Q: How does a binder grip a surface that mixes greasy side chains with charged ones?

A: It has to cover nonpolar groups without stranding polar ones away from water. That is the problem a nanobody faces here, on a Dabb family protein from Microbacteriaceae. Every structure, and every gain, loss or tie, is a computed estimate rather than a measurement.

Q: The target sequence is: MLKHIVTWKMNGETAADRAQQAGEVAAALRGMEGKIPQLKHLEVHVNELDGYDNWDVALITEFADADALAEYVVHPAHQEVVSIVKARSAGRAGVDATV

The starting nanobody, numbered sequentially rather than by an antibody scheme, is: QVQLQESGGGLVQPGGSLRLSCAASGLTSFFNLMGWFRQAPGKEREFVAMILSRGGITDYADSVKGRFTISRDNGKNTVYLQMDSLKPEDTAVYYCAARELGPFDDYRDKDFASWGQGTQVTVSS

Where do they meet?

A: In the model, the binder's CDR1 loop lies against the target helix running through Ala66 to Val73. CDR2 meets target Asp67, Ala70, Glu71 and Val74, while CDR3 reaches Val74, Val85, Lys86 and Arg92. Each mutant is compared with the template, meaning the best design so far, and every replacement is in the binder.

Q: Say we change Phe31 to Ser, Pro103 to Glu and Arg108 to Leu. Gain, loss or no real change?

A: A large predicted loss. In the template, Phe31 covers target Leu69, Ala70 and Val73, Pro103 rests on target Arg92, and Arg108 grazes target Gln79. Serine probably gives up nonpolar cover, but the mutant has no reliable pose to confirm that.

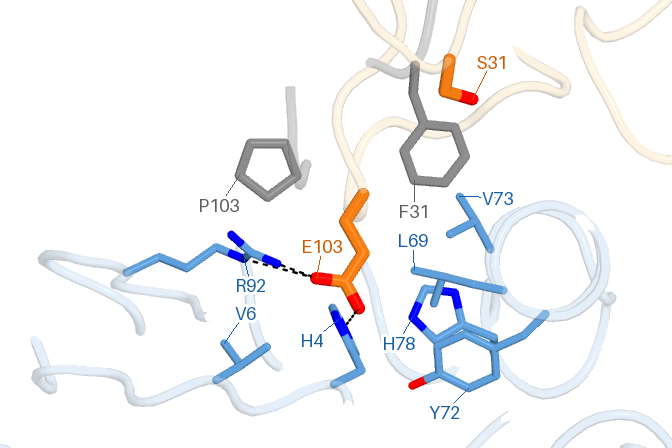
Pro103 to Glu and Phe31 to Ser near target His4, Leu69, Val73 and Arg92, with old side chains gray, new ones orange and target residues blue. The close-ups each come from a single predicted structure, whose polar contacts are dashed; only those that persist from model to model count as bonds in the text.

Q: Do Phe30 to Tyr, Phe31 to Tyr and Gly55 to Leu make a better or a worse binder?

A: A much worse one, as modelled. The phenylalanines sit on the target helix, and Gly55's backbone hydrogen-bonds to target Asp67. Leucine may strain a turn that suits glycine, though without a dependable pose the cause stays open.

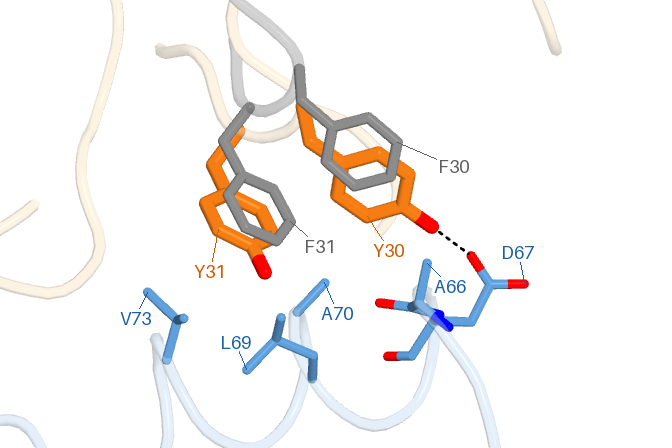
Phe31 to Tyr and Phe30 to Tyr beside target Ala66, Leu69, Ala70 and Val73.

Q: Would you expect Pro103 to Leu, Phe104 to Met and Tyr107 to Pro to destabilise the complex?

A: Yes, it is predicted to be less stable. These CDR3 positions supply the template's contacts with target Arg92, Val85, Lys86 and Val74. Moving a proline and removing two aromatic rings could reshape the loop, but the mutant cannot be placed with confidence.

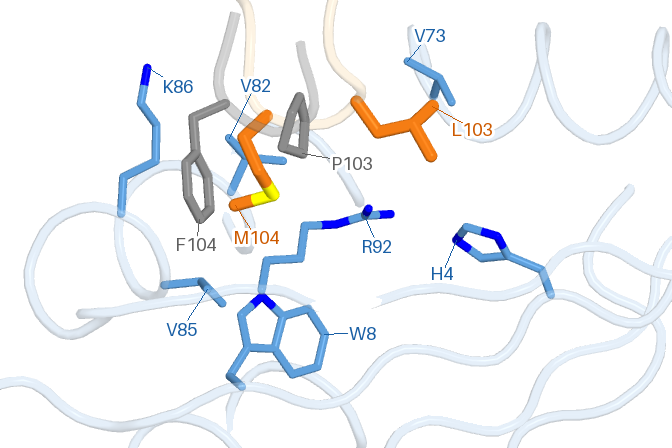
Phe104 to Met and Pro103 to Leu near target Val85, Lys86 and Arg92.

Q: Tell me plainly whether Phe30 to Tyr, Ile57 to Phe and Phe104 to Trp help or harm.

A: They help greatly in the prediction, and this becomes the template. Phe104 lay on target Val85 and Lys86. Trp104 instead enters a pocket of target Val6, Trp8, Leu29, Leu59, His78, Val81, Val82 and Arg92, and hydrogen-bonds to His4. An indole, broad and greasy with one donor, suits such a cavity.

Tyr30 stays on target Ala66, and Phe57 keeps only Val74 of isoleucine's partners. The binder's Gly56 and Asp105 gain backbone hydrogen bonds to target Glu71 and Gln79, while its Arg54 loses a salt bridge to Asp67. Tryptophan looks like the main cause, but it is not tested alone.

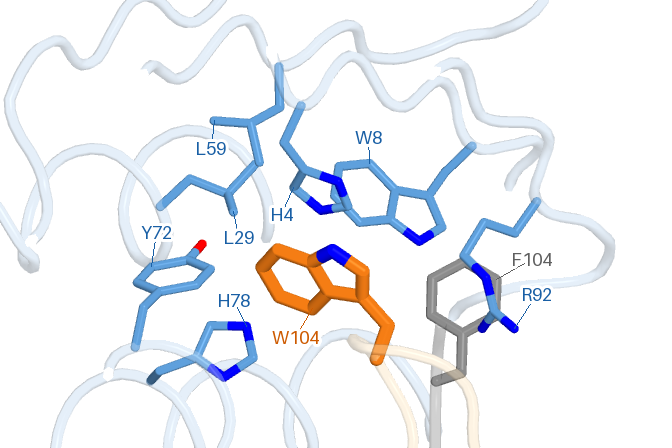
Phe104 to Trp among target His4, Trp8, Leu29 and Leu59, with the old binder laid onto the new pose.

Q: Do Gly55 to Lys and Trp104 to Arg favour binding or disfavour it?

A: They strongly disfavour predicted binding, and no trustworthy pose emerges. Arginine would bring a charge into a largely nonpolar pocket beside target Arg92, which is probably costly. Lysine might also disturb Gly55's backbone bond to target Asp67.

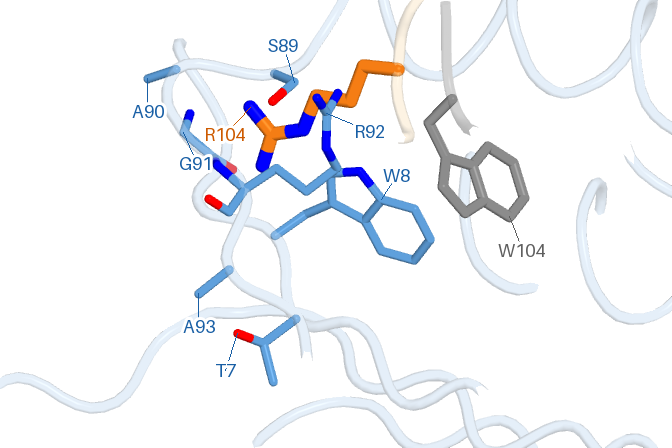
Trp104 to Arg near target Trp8, Ser89 and Arg92, with the mutant laid onto the template's pose.

Q: With Tyr30 to Met and Arg108 to Ser, is there a gain, a loss or no real change?

A: A computed loss. Methionine only brushes target Ala66, where tyrosine packed, and position 108 stays marginal at target Gln79. The binder's Arg54 recovers its salt bridge to Asp67, yet that does not compensate, suggesting that the ring at 30 is useful.

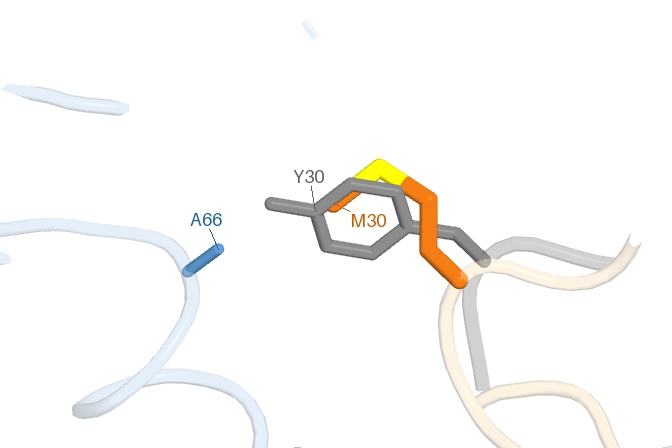
Tyr30 to Met beside target Ala66.

Q: Is the binder better or worse with Met34 to Ile, Gly56 to Ser and Tyr107 to Val?

A: Better, by prediction, and all three carry forward. Ser56 keeps the backbone bond to target Glu71 and adds another, its hydroxyl being a natural partner for a carboxylate. Val107 gives up tyrosine's contact with target Val74 but still packs on Gln79 and gains a backbone bond to it. Position 34 has no lasting target contact either way. The new bonds plausibly explain the gain.

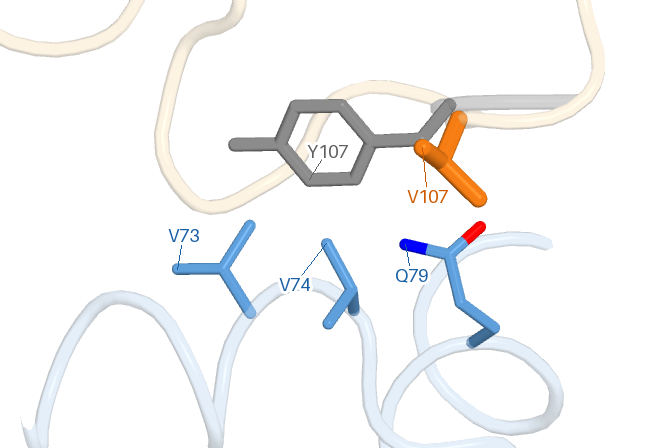
Tyr107 to Val near target Val73, Val74 and Gln79.

Q: Would Phe31 to Leu and Phe57 to Ile destabilise the complex?

A: Yes, the model makes it less stable. Leu31 keeps target Ala70 and trades Leu69 for Val73, while the binder's Tyr30 picks up Leu69 and hydrogen bonds to the backbone of Ala66 and Ala70. Ile57 still meets target Val74. The contacts do not explain the decline, though isoleucine may cover less than the ring did.

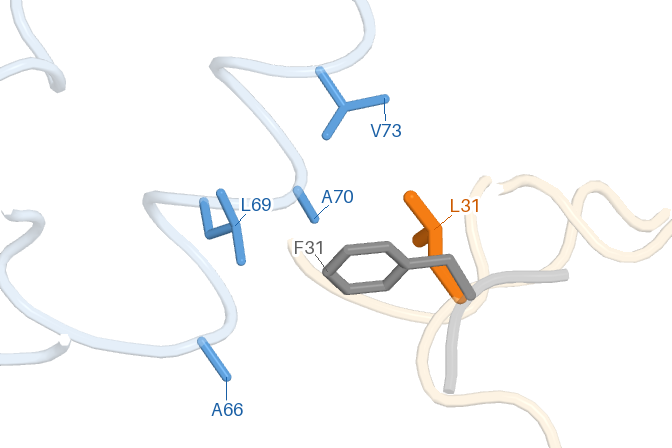
Phe31 to Leu beside target Ala66, Leu69, Ala70 and Val73.

Q: Do Leu52 to Val, Phe57 to Val and Pro103 to Ile help or harm?

A: They do considerable harm to predicted binding. Position 52 remains peripheral, Val57 adds target Glu71 to Val74, and Ile103 spreads from target His4 onto Leu69, Tyr72 and Val73. However, the binder's Ser56 loses its backbone bond to Glu71. Extra packing may not repay a shifted CDR2 or the loss of proline's rigidity.

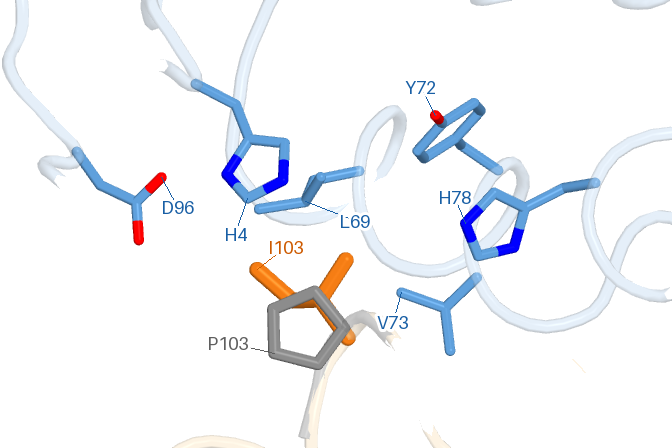
Pro103 to Ile among target His4, Leu69, Tyr72 and Val73.

Q: Is binding favoured or disfavoured by Phe31 to Val and Leu101 to Pro?

A: Heavily disfavoured in the calculation. Val31 keeps target Ala70 but lets go of Leu69, and Pro101 hardly reaches target Val73, which leucine covered. The binder's Leu52 settles onto Val74, but the shorter side chains probably leave the helix underpacked.

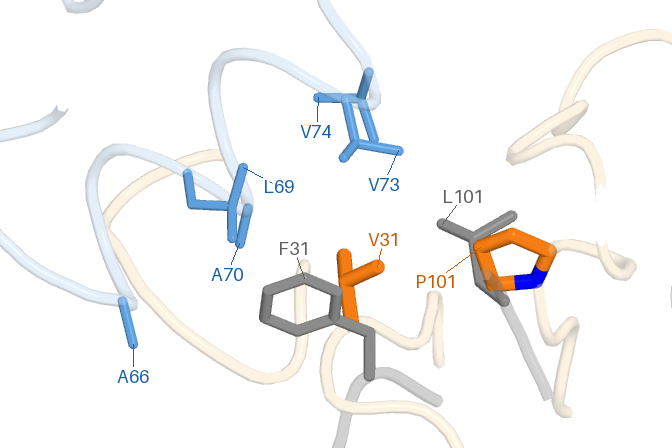
Phe31 to Val and Leu101 to Pro along target Leu69, Ala70 and Val73.

Q: Say we change Gly102 to Val and Asp105 to Phe. Gain, loss or neither?

A: A large modelled loss. Position 102 loses its faint touch on target Val73, while Phe105 keeps the backbone bond to target Gln79. Despite new packing elsewhere, the neighbouring Trp104 loses its bond to target His4 and its contacts with Leu29 and Leu59. Bulkier flanking residues seem to unseat it.

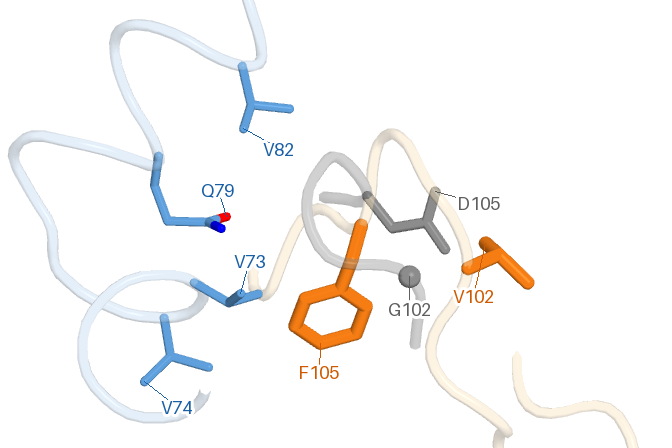
Asp105 to Phe and Gly102 to Val near target Val73, Gln79 and Val82.

Q: Do Ser56 to Gly and Arg108 to Lys give a better or a worse binder?

A: A worse one is predicted. Glycine keeps the backbone bond to target Glu71 but has no hydroxyl for the other. Arg108 merely skimmed target Ser83, and lysine holds no steady contact, so the missing hydroxyl is the likelier cause.

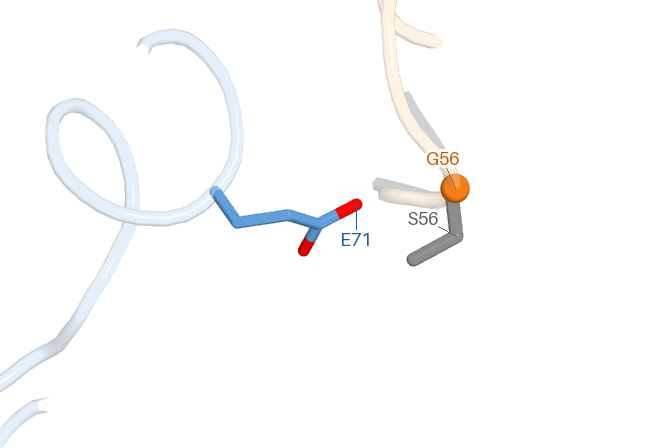
Ser56 to Gly beside target Glu71.

Q: Would you expect Arg54 to Ile and Phe57 to Val to destabilise the complex?

A: Yes, severely, according to the model. Ile54 packs on target Ala70, but the positive charge loosely facing Asp67 is gone. Val57 still touches target Val74, and the binder's Ser56 again loses its backbone bond to Glu71. Both mutants with Val57 lose that bond, hinting that phenylalanine helps position CDR2.

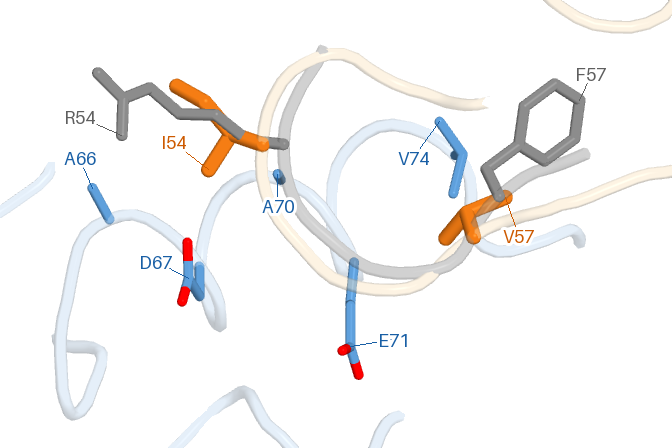
Arg54 to Ile and Phe57 to Val near target Asp67, Ala70, Glu71 and Val74.

Q: Plainly, do Tyr30 to Trp, Ser56 to Arg and Trp104 to Tyr help or harm?

A: Neither, really. Predicted binding is comparable, and the template stays. Trp30 adds target Leu69 to Ala66, and Arg56 forms a salt bridge with target Glu71. Tyr104 leaves the pocket's depths, hydrogen-bonding to target Trp8 and Ser89 and lying on Val85, Lys86 and Arg92. The binder's Asp105 loses its bond to Gln79. Gains along the helix may offset a shallower CDR3.

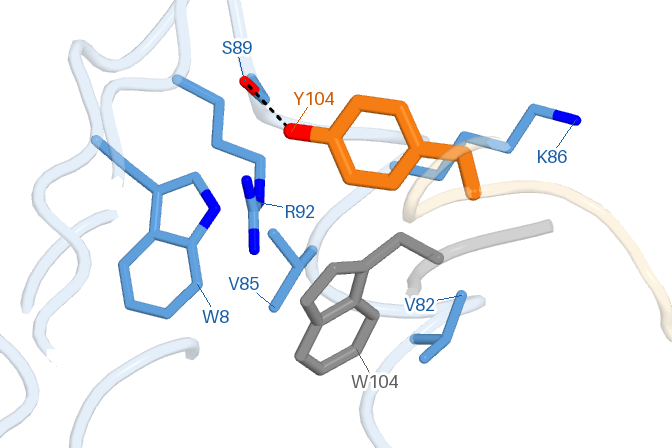
Trp104 to Tyr near target Trp8, Val85, Ser89 and Arg92, with the old binder laid onto the new pose.

Q: Do Phe31 to Leu and Arg108 to Tyr favour binding or disfavour it?

A: They favour it in the prediction, making this the template. Leu31 again trades target Leu69 for Val73, apparently making room for the binder's Tyr30 to pack on Leu69 and bond to the backbone of Ala66 and Ala70. Tyr108 makes no stable target contact, so any contribution is unexplained. The same rearrangement accompanied a decline when paired with Ile57, which suggests that losing Phe57 was the problem there.

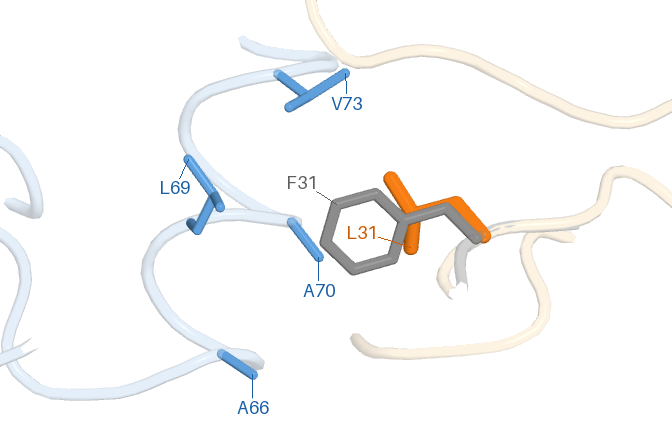
Phe31 to Leu against target Ala66, Leu69, Ala70 and Val73.

Q: Suppose we change Ser56 to Thr, Leu101 to Pro and Trp104 to Phe. Gain, loss or no real change?

A: A steep computed loss. Thr56 preserves both bonds to target Glu71, but Pro101 abandons target Val73. Phe104 occupies the pocket, yet cannot hydrogen-bond to target His4 and misses Leu29, Val81 and Val82. Either CDR3 replacement could be responsible.

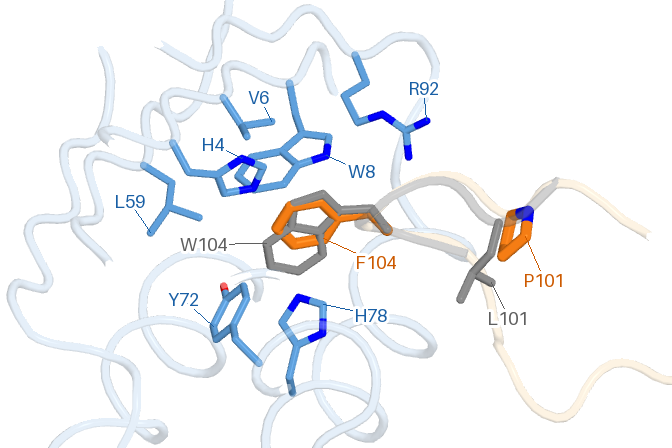
Trp104 to Phe and Leu101 to Pro near target His4, Trp8, Leu59 and His78.

Q: Do Arg54 to Glu, Asp105 to Val and Asp106 to Leu make a better or a worse binder?

A: A far worse one, as predicted, with no convincing pose. This template's Arg54 forms a salt bridge with target Asp67, which glutamate would probably repel. Asp105 bonds through its backbone to target Gln79, and Asp106 lightly touches Gln79 and Val82, so replacing them may also unsettle CDR3.

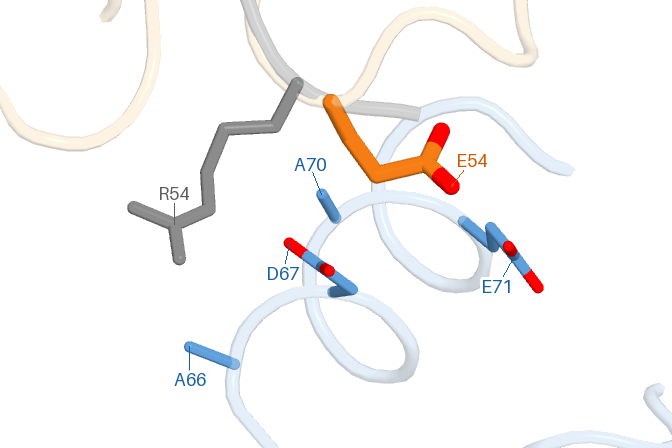
Arg54 to Glu near target Asp67, Ala70 and Glu71.

Q: Which design comes out best overall?

A: The one that adds Leu31 and Tyr108 to the earlier Tyr30, Ile34, Ser56, Phe57, Trp104 and Val107. It is predicted to bind far better than the start, with a confidently modelled interface.

Its sequence is: QVQLQESGGGLVQPGGSLRLSCAASGLTSYLNLIGWFRQAPGKEREFVAMILSRGSFTDYADSVKGRFTISRDNGKNTVYLQMDSLKPEDTAVYYCAARELGPWDDVYDKDFASWGQGTQVTVSS

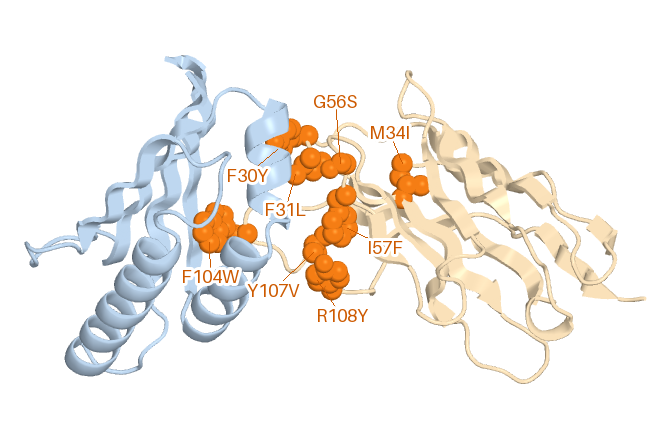
The final complex, with the target pale blue, the binder pale orange and side chains that differ from the start as orange spheres.

Q: What does this target want from a binder?

A: The predictions favour tryptophan at binder position 104, filling the pocket around target Trp8, Leu29 and Leu59 and bonding to His4. Tyrosine there breaks even only in a mutant with other changes. Along the helix, they favour nonpolar cover from the binder's Tyr30, Leu31, Phe57 and Leu101 over target Ala66, Leu69, Ala70, Val73 and Val74.

At the polar edges, they favour a positive side chain at 54 for target Asp67, a hydrogen-bond donor at 56 for Glu71, and backbone bonds from 105 and 107 to Gln79.

They disfavour charge in the pocket, an acid facing Asp67, proline at 101, small side chains at 31 or 57, and replacing Gly55 or the residues flanking Trp104. Because the replacements come in groups, each of these preferences remains an inference.